A nanobody against ribosomal protein bS18 alanine N-acetyltransferase

The surface covered by this nanobody consisted of several strands, their neighbouring loops and part of a helix. It was rich in glutamates, with hydrophobic side chains and some arginine among them. It belonged to the [ribosomal protein bS18]-alanine N-acetyltransferase of Lachnoclostridium.

Target sequence: MSMAAATEIRLMTEDDAGQAAAVETLSFSDPWKEEVFREFAESRMDTCLGAWERETDRFLGYAVLREIAGEGELLRIAVDPPARGRGTGRKLLEAVTETAGKHGTEVIFLEVRAGNEKAVNLYRTAGFRETGRRKAYYRNPTEDALLMELRPV

Starting nanobody: QVQLQESGGGLVQPGGSLRLSCAASGSSARIYILGWYRQAPGKQREQVATITIFLRARYADSVKGRFTISRDNAKNTVYLQMNSLKPEDTAVYYCNALYFNGGPRPRESWGQGTQVTVSS

In silico complex, binder last:
């Protein structure tokens, strides 16, 4: 089976902002608005990657990488709930790390709820390592954040 | 929207030390880079040191080993410990912030500057 028959990762444009905002609302308690995603699509410091089902062109999810001064931060990664469990998050994260590597970014950072076992496992499998922990960082509910980093290439 | 206030400048003899501070206020912005720049009379403003939100520091060659930049993310404050000061360090020192206000557009703020004079 060719990769073209399953999931395609490509840059988002302004036209994708509505679909990204819809997925964002389902994934985060303080979601970015559609206009923010439109601005991200034009940003010089941010790379917005989308995932689409090749055959249907259905939007499956997205990731946003910020790169400044040789450092990266994974600002968002989200998969539409019906599309979860099919490796979409992994493919988005692989594209993020490949992008950072091509740009010469020295390290990618992220923060994640300590109890989000699925996300933490995804990041560990991708090569991220825990480097710290912030007590009671998140709210609703209160939860520690894990700090993780990866050095692309 | 981020407002920067420097402090700690002054007159010092060669070989002396000063500690500059810069407090950021006025926004819940995520400040990615805080830094110190300086401008001597008749010269262009130059970068002295920067430090990222992830605490990675970079220094101009002329100050490496003598100056140390540090950052308190909880207080949004950056410090510059300046040791072994030389007359060539005489300048107005400016704090600078690169930050984001909830969206992808970078913003930049400058402080008003603080005079450092190294003289006998």
């Amino acid at each position: 089976m060719s990769m073209a028959a399953a999931t395609e990762i490509r840059l988002m444009t302004e036209d994708d902002a509505g679909q990204a905002a819809a997925v964002e609302t389902l994934s985060f308690s303080d979601p970015w608005k559609e206009e923010v995603f439109r601005e991200f699509a034009e940003s010089r410091m941010d790379t917005c990657l989308g995932a689409w089902e090749r055959e249907t062109d259905r939007f499956l999810g997205y990731a946003v990488l910020r790169e400044i001064a040789g450092e990266g931060e994974l600002l968002r990664i989200a998969v539409d709930p019906p599309a979860r469990g099919r490796g979409t998050g992994r493919k988005l994260l692989e594209a993020v790390t490949e992008t950072a590597g091509k740009h010469g970014t020295e390290v990618i950072f992220l923060e994640v709820r300590a109890g989000n076992e699925k996300a933490v496992n995804l990041y560990r499998t991708a090569g991220f390592r825990e480097t710290g922990r912030r007590k009671a960082y998140y709210r609703n509910p209160t939860e520690d954040a894990l700090l993780m980093e990866l050095r692309p290439v | 929207q981020v407002q920067l206030q420097e402090s700690g400048g002054g007159l010092v003899q060669p070989g002396g030390s000063l500690r500059l501070s810069c407090a950021a206020s006025g926004s819940s912005a995520r400040i990615y880079i805080l830094g110190w720049y300086r401008q001597a009379p008749g010269k262009q403003r130059e970068q002295v040191a920067t430090i990222t939100i992830f605490l990675r520091a970079r220094y101009a060659d002329s100050v490496k080993g003598r100056f140390t930049i540090s950052r308190d993310n909880a207080k949004n404050t950056v410090y510059l410990q300046m040791n072994s000061l030389k007359p060539e360090d005489t300048a107005v020192y400016y704090c600078n912030a690169l930050y984001f206000n909830g969206g992808p557009r970078p913003r930049e703020s400058w402080g008003q500057g603080t005079q450092v004079t190294v003289s006998s």

All structures and binding effects were predicted by computation, and none was measured. Residues are numbered sequentially along each chain, without an antibody numbering scheme. Every replacement was made in the nanobody, and each design was built on and compared with the running best, initially the starting sequence.

The first design combined R56K in CDR2 with L98V in CDR3. Arg56 had formed salt bridges with target Glu71 and Glu106, while Leu98 grazed target Ile68. The result was far inferior by the score. Lys56 bridged only to Glu106, and Val98 had no lasting contact. Lysine probably spanned two carboxylates less well than arginine's broad guanidinium group, although either replacement could have contributed.

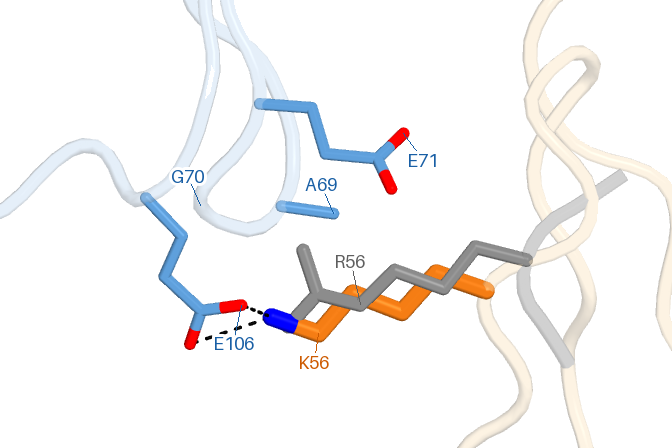
R56K is shown with the old side chain in gray, the new one in orange, and target residues including Glu71 and Glu106 in blue. Throughout, dashed lines are the polar contacts of just the one model drawn; the text follows the consensus of the predictions, so the two can differ.

The next design paired R56Y with R30H in CDR1, where Arg30 had bridged to target Glu73 and Glu111. By the score, it was far inferior. His30 hydrogen-bonded to target Tyr137, while Tyr56 lay against target Glu71 and Phe109 and hydrogen-bonded to Glu106. These neutral contacts apparently did not make up for the lost ion pairs.

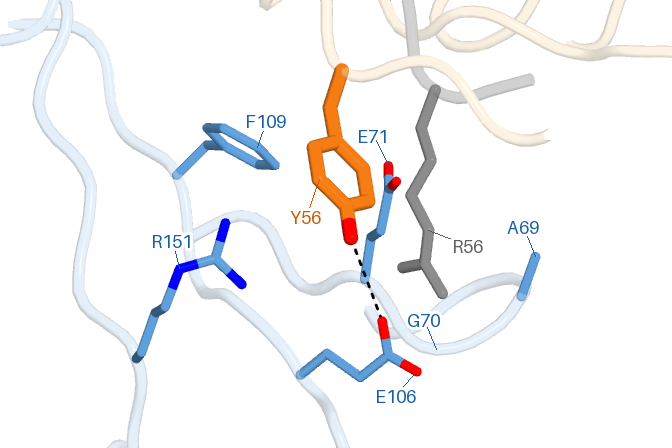
R56Y is shown beside target Glu71, Glu106 and Phe109.

R30K and R56F replaced the same two glutamate-binding arginines, and this design scored as inferior. Lys30 preserved both of its position's salt bridges, whereas Phe56 only rested on target Glu71 and Phe109. The missing charge at binder position 56 was therefore the likelier cost.

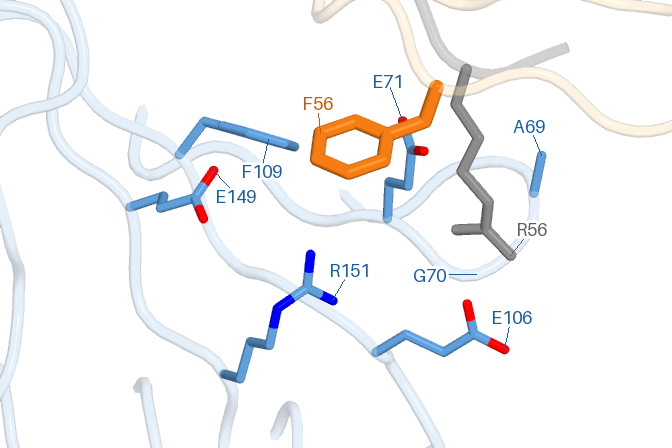
R56F is shown near target Glu71, Glu106 and Phe109.

Y32R in CDR1 came with R105I in CDR3. Tyr32 had lain against target Arg66 and Ile68 and hydrogen-bonded to Glu73, while Arg105 had no stable partner. The design was superior by the score and became the running best. Arg32 contacted target Ile68 and Phe109, bonded to the Glu71 backbone and took over the Glu73 salt bridge from binder Arg30. Ile105 brushed target Glu39, and new backbone hydrogen bonds linked binder Ser28 and Ile53 to target Arg134 and Glu71, respectively. The added bonds may have helped, but the two replacements were not tested separately.

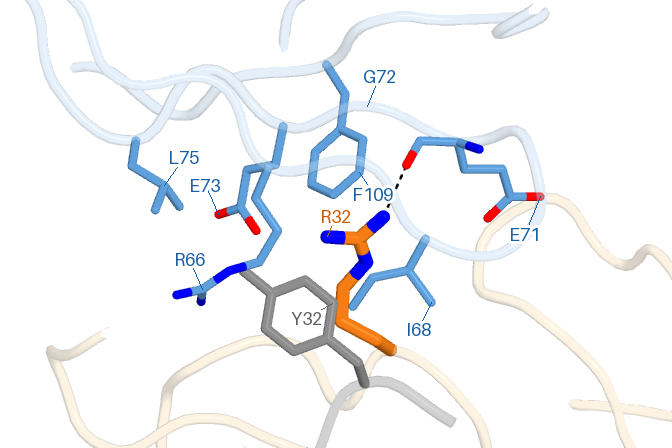
Y32R is shown among target Arg66, Ile68, Glu71, Glu73 and Phe109.

I53L and P104G followed. Besides its backbone bond, Ile53 in CDR2 had touched target Phe109, and Pro104 in CDR3 had rested on Glu39 and Phe40 of the target helix. The score placed this design as superior, and both replacements were carried forward. Leu53 kept the same contacts, Gly104 made a backbone hydrogen bond to Glu39, and binder Ile105 settled against that glutamate. Glycine has the backbone NH and flexibility that proline lacks, which may have improved the loop's fit.

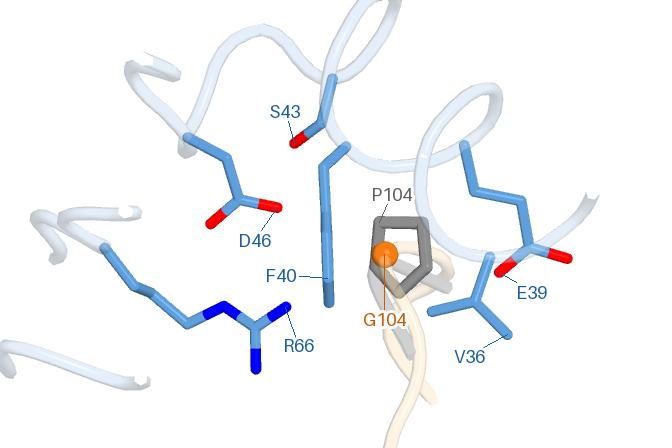
P104G is shown beside target Val36, Glu39 and Phe40.

In CDR1, S28A and R30Y replaced a serine that lightly touched target Arg134 and an arginine that bridged to target Glu111 while lying near the like charge of Arg134. The design was about level by the score and was not retained. Ala28 lost contact, while Tyr30 lay against target Phe109 and Glu111 and hydrogen-bonded to the latter. Packing and relief of repulsion may have offset the lost salt bridge.

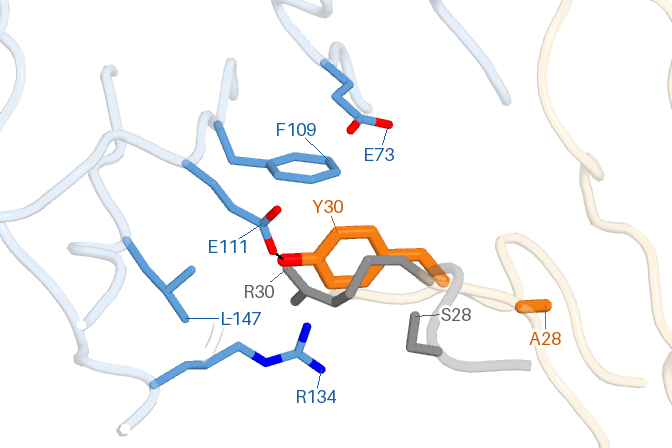
R30Y and S28A are shown with target Phe109, Glu111 and Arg134.

L98Q and F100S put polar side chains into CDR3. Leu98 had skimmed target Ile68, and Phe100 had covered target Met45, Arg66 and Ile68. This pair was far inferior by the score. The nanobody shifted, Gln98 found no regular partner, and Ser100 only hydrogen-bonded to Arg66. Binder Gly103 and Gly104 also lost their backbone bonds to the target, suggesting that the aromatic ring had anchored the loop.

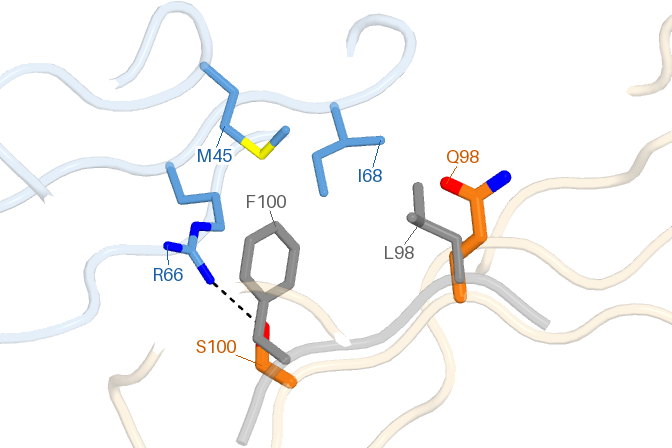
F100S and L98Q are shown with target Met45, Arg66 and Ile68.

The next replacements were R56G and P106V. In the running best, Arg56 bridged to target Glu106 and bonded to the Ala69 backbone, while Pro106 leaned on target Met45. The design scored as far inferior. Gly56 made no lasting contact, and Val106 scarcely reached Met45. Binder Leu55 gained contacts with target Gly70 and Glu71, but these seemingly could not substitute for the arginine.

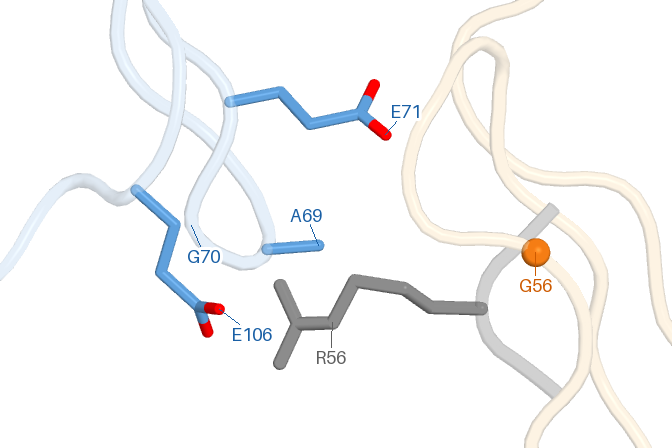
R56G is shown near target Ala69, Glu71 and Glu106.

G104S and P106A altered the CDR3 residues that bonded to target Glu39 and lay on target Met45, respectively. The score was essentially unchanged, and the running best stood. Ser104 packed against target Glu39 and Phe40, Ala106 only grazed Met45, and binder Ile105 lost its packing on Glu39. This stretch appeared to tolerate small residues by trading one contact for another.

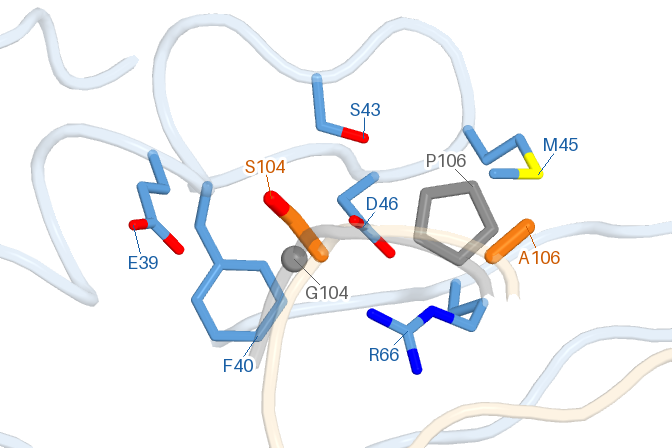
G104S and P106A are shown with target Glu39, Phe40 and Met45.

R32Y was then combined with G102S. Arg32 had engaged target Ile68, Glu71, Glu73 and Phe109, and the backbone of Gly102 in CDR3 had bonded to the target's Trp32. By the score, the design was far inferior. It could not be placed reliably on the target, so contacts offered no explanation. Because the starting nanobody had accommodated Tyr32, suspicion fell more on the loss of glycine.

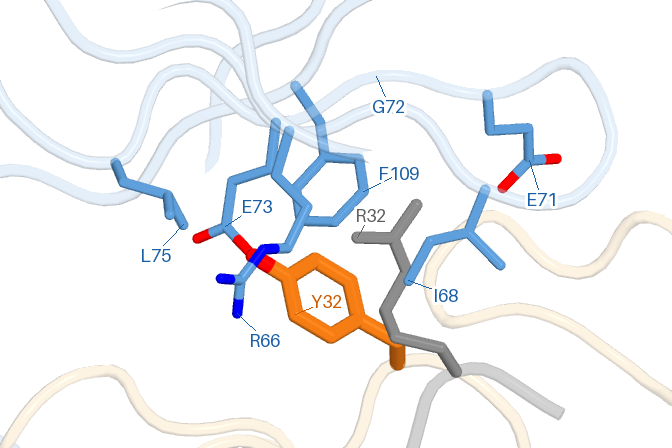
R32Y is shown with target Arg66, Ile68, Glu73 and Phe109.

I33F enlarged a CDR1 residue that touched target Ile68, and the accompanying R56L removed the side chain bonded to target Ala69 and Glu106. The outcome was far inferior by the score. Phe33 contacted both Ile68 and Ala69, but Leu56 made only glancing contact with target Ala69 and Glu71. An uncharged residue beside the glutamates was again a plausible cause.

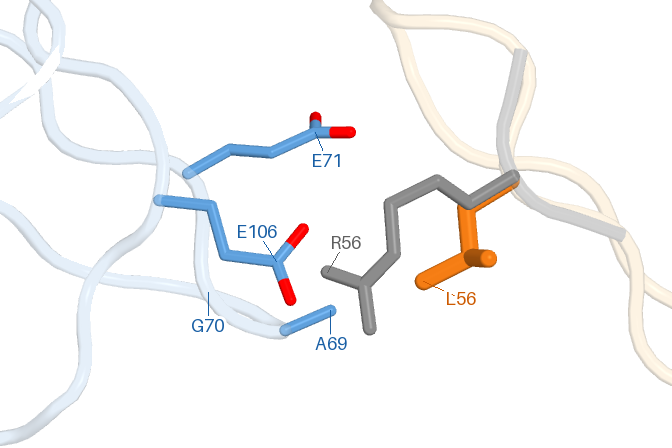
R56L is shown beside target Ala69, Glu71 and Glu106.

R32K and I105N changed the arginine bridged to target Glu73 and the isoleucine resting on target Glu39. This design also scored as far inferior, and its position on the target was uncertain. Lysine may have failed to reproduce arginine's packing and hydrogen bonds, or asparagine may have unsettled CDR3, but no dependable contacts distinguished the two.

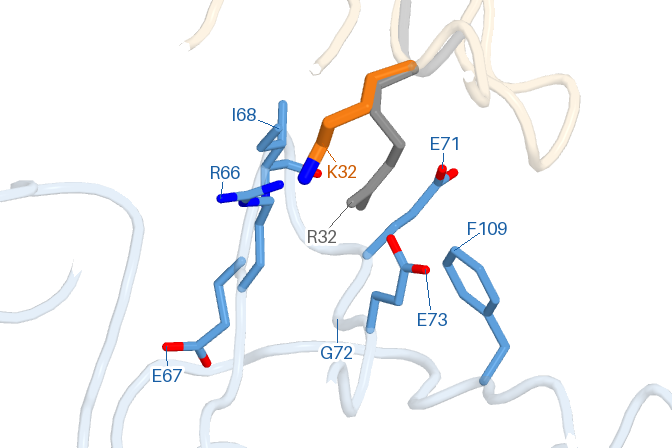
R32K, with the variant laid onto the earlier design's pose, is shown near target Ile68, Glu71, Glu73 and Phe109.

R32D reversed the charge facing target Glu73, while G103Y replaced a CDR3 glycine whose backbone bonded to target Arg66. The score marked the pair as far inferior. No reliable arrangement of the complex emerged, so repulsion between carboxylates and crowding of the loop remained conjectures.

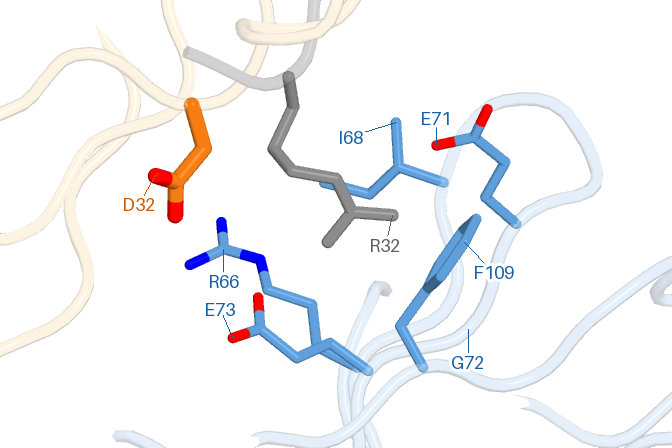
R32D is shown with target Ile68, Glu71, Glu73 and Phe109.

L98I and G103M revisited the leucine at the edge of target Ile68 and the glycine bonded to target Arg66. The design was far inferior by the score. Neither new residue held a contact, the backbone bond of binder Gly104 moved from target Glu39 to Arg66, and binder Ile105 came off Glu39. A side chain at position 103 probably distorted the loop.

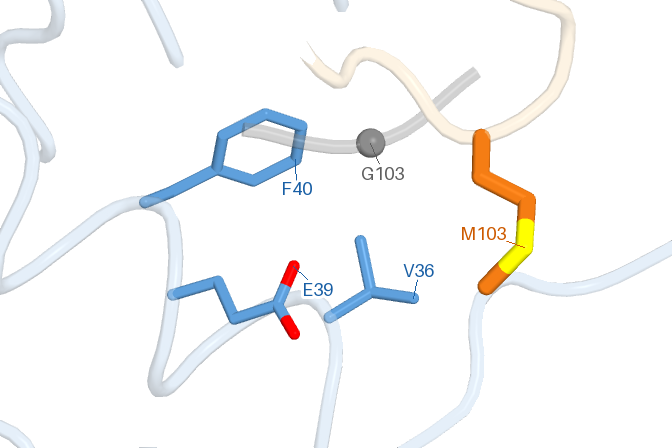
G103M is shown near target Val36, Glu39 and Phe40.

R30I and R32Y replaced both CDR1 arginines. Arg30 had bridged to target Glu111 close to Arg134, and Arg32 to target Glu73. This design was superior by the score and became the running best. Ile30 packed against target Phe109, while Tyr32 lay on target Arg66 and Ile68 and hydrogen-bonded to Arg66 and Glu73. Binder Arg56 regained its salt bridge to target Glu71. Packing, hydrogen bonding and reduced repulsion may together have outweighed the lost ion pairs. The result also strengthened the suspicion that G102S had caused the earlier setback involving R32Y.

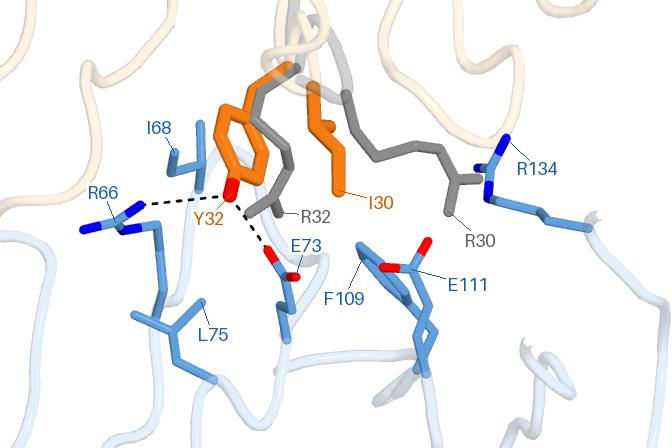
R32Y and R30I are shown among target Arg66, Ile68, Glu73, Phe109 and Arg134.

That design was the best overall, far superior to the start by the score, and its interface was predicted with confidence. It carried R30I, I53L, P104G and R105I, with position 32 returned to tyrosine.

Final nanobody: QVQLQESGGGLVQPGGSLRLSCAASGSSAIIYILGWYRQAPGKQREQVATITLFLRARYADSVKGRFTISRDNAKNTVYLQMNSLKPEDTAVYYCNALYFNGGGIPRESWGQGTQVTVSS

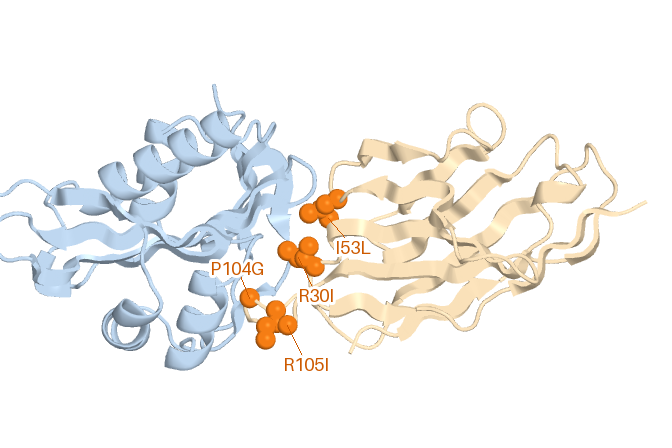
The final complex is shown with the target in pale blue, the binder in pale orange, and side chains that differ from the start as orange spheres.

The predictions favored positive charge in a particular place on this acidic surface: arginine at binder position 56, facing target Glu71 and Glu106. Every design that replaced it was inferior, though each carried a second replacement. They also favored aromatic and hydrophobic cover, with binder Phe100 over target Met45, Arg66 and Ile68, binder Ile33 on Ile68, and binder Ile30, Leu53 and Phe54 around target Phe109. Binder Thr52 and the adjoining backbone supplied hydrogen bonds to target Glu71.

Binder position 32 suited a large residue able both to pack and to bond to target Glu73, either tyrosine or arginine, whereas position 30 needed no charge. CDR3 fared best with glycines at 102 and 103, a small residue at 104 and isoleucine at 105. The changes to avoid, as far as paired replacements could show, were loss of Arg56, a small polar residue at 100, lysine or aspartate at 32, and side chains added at 102 or 103.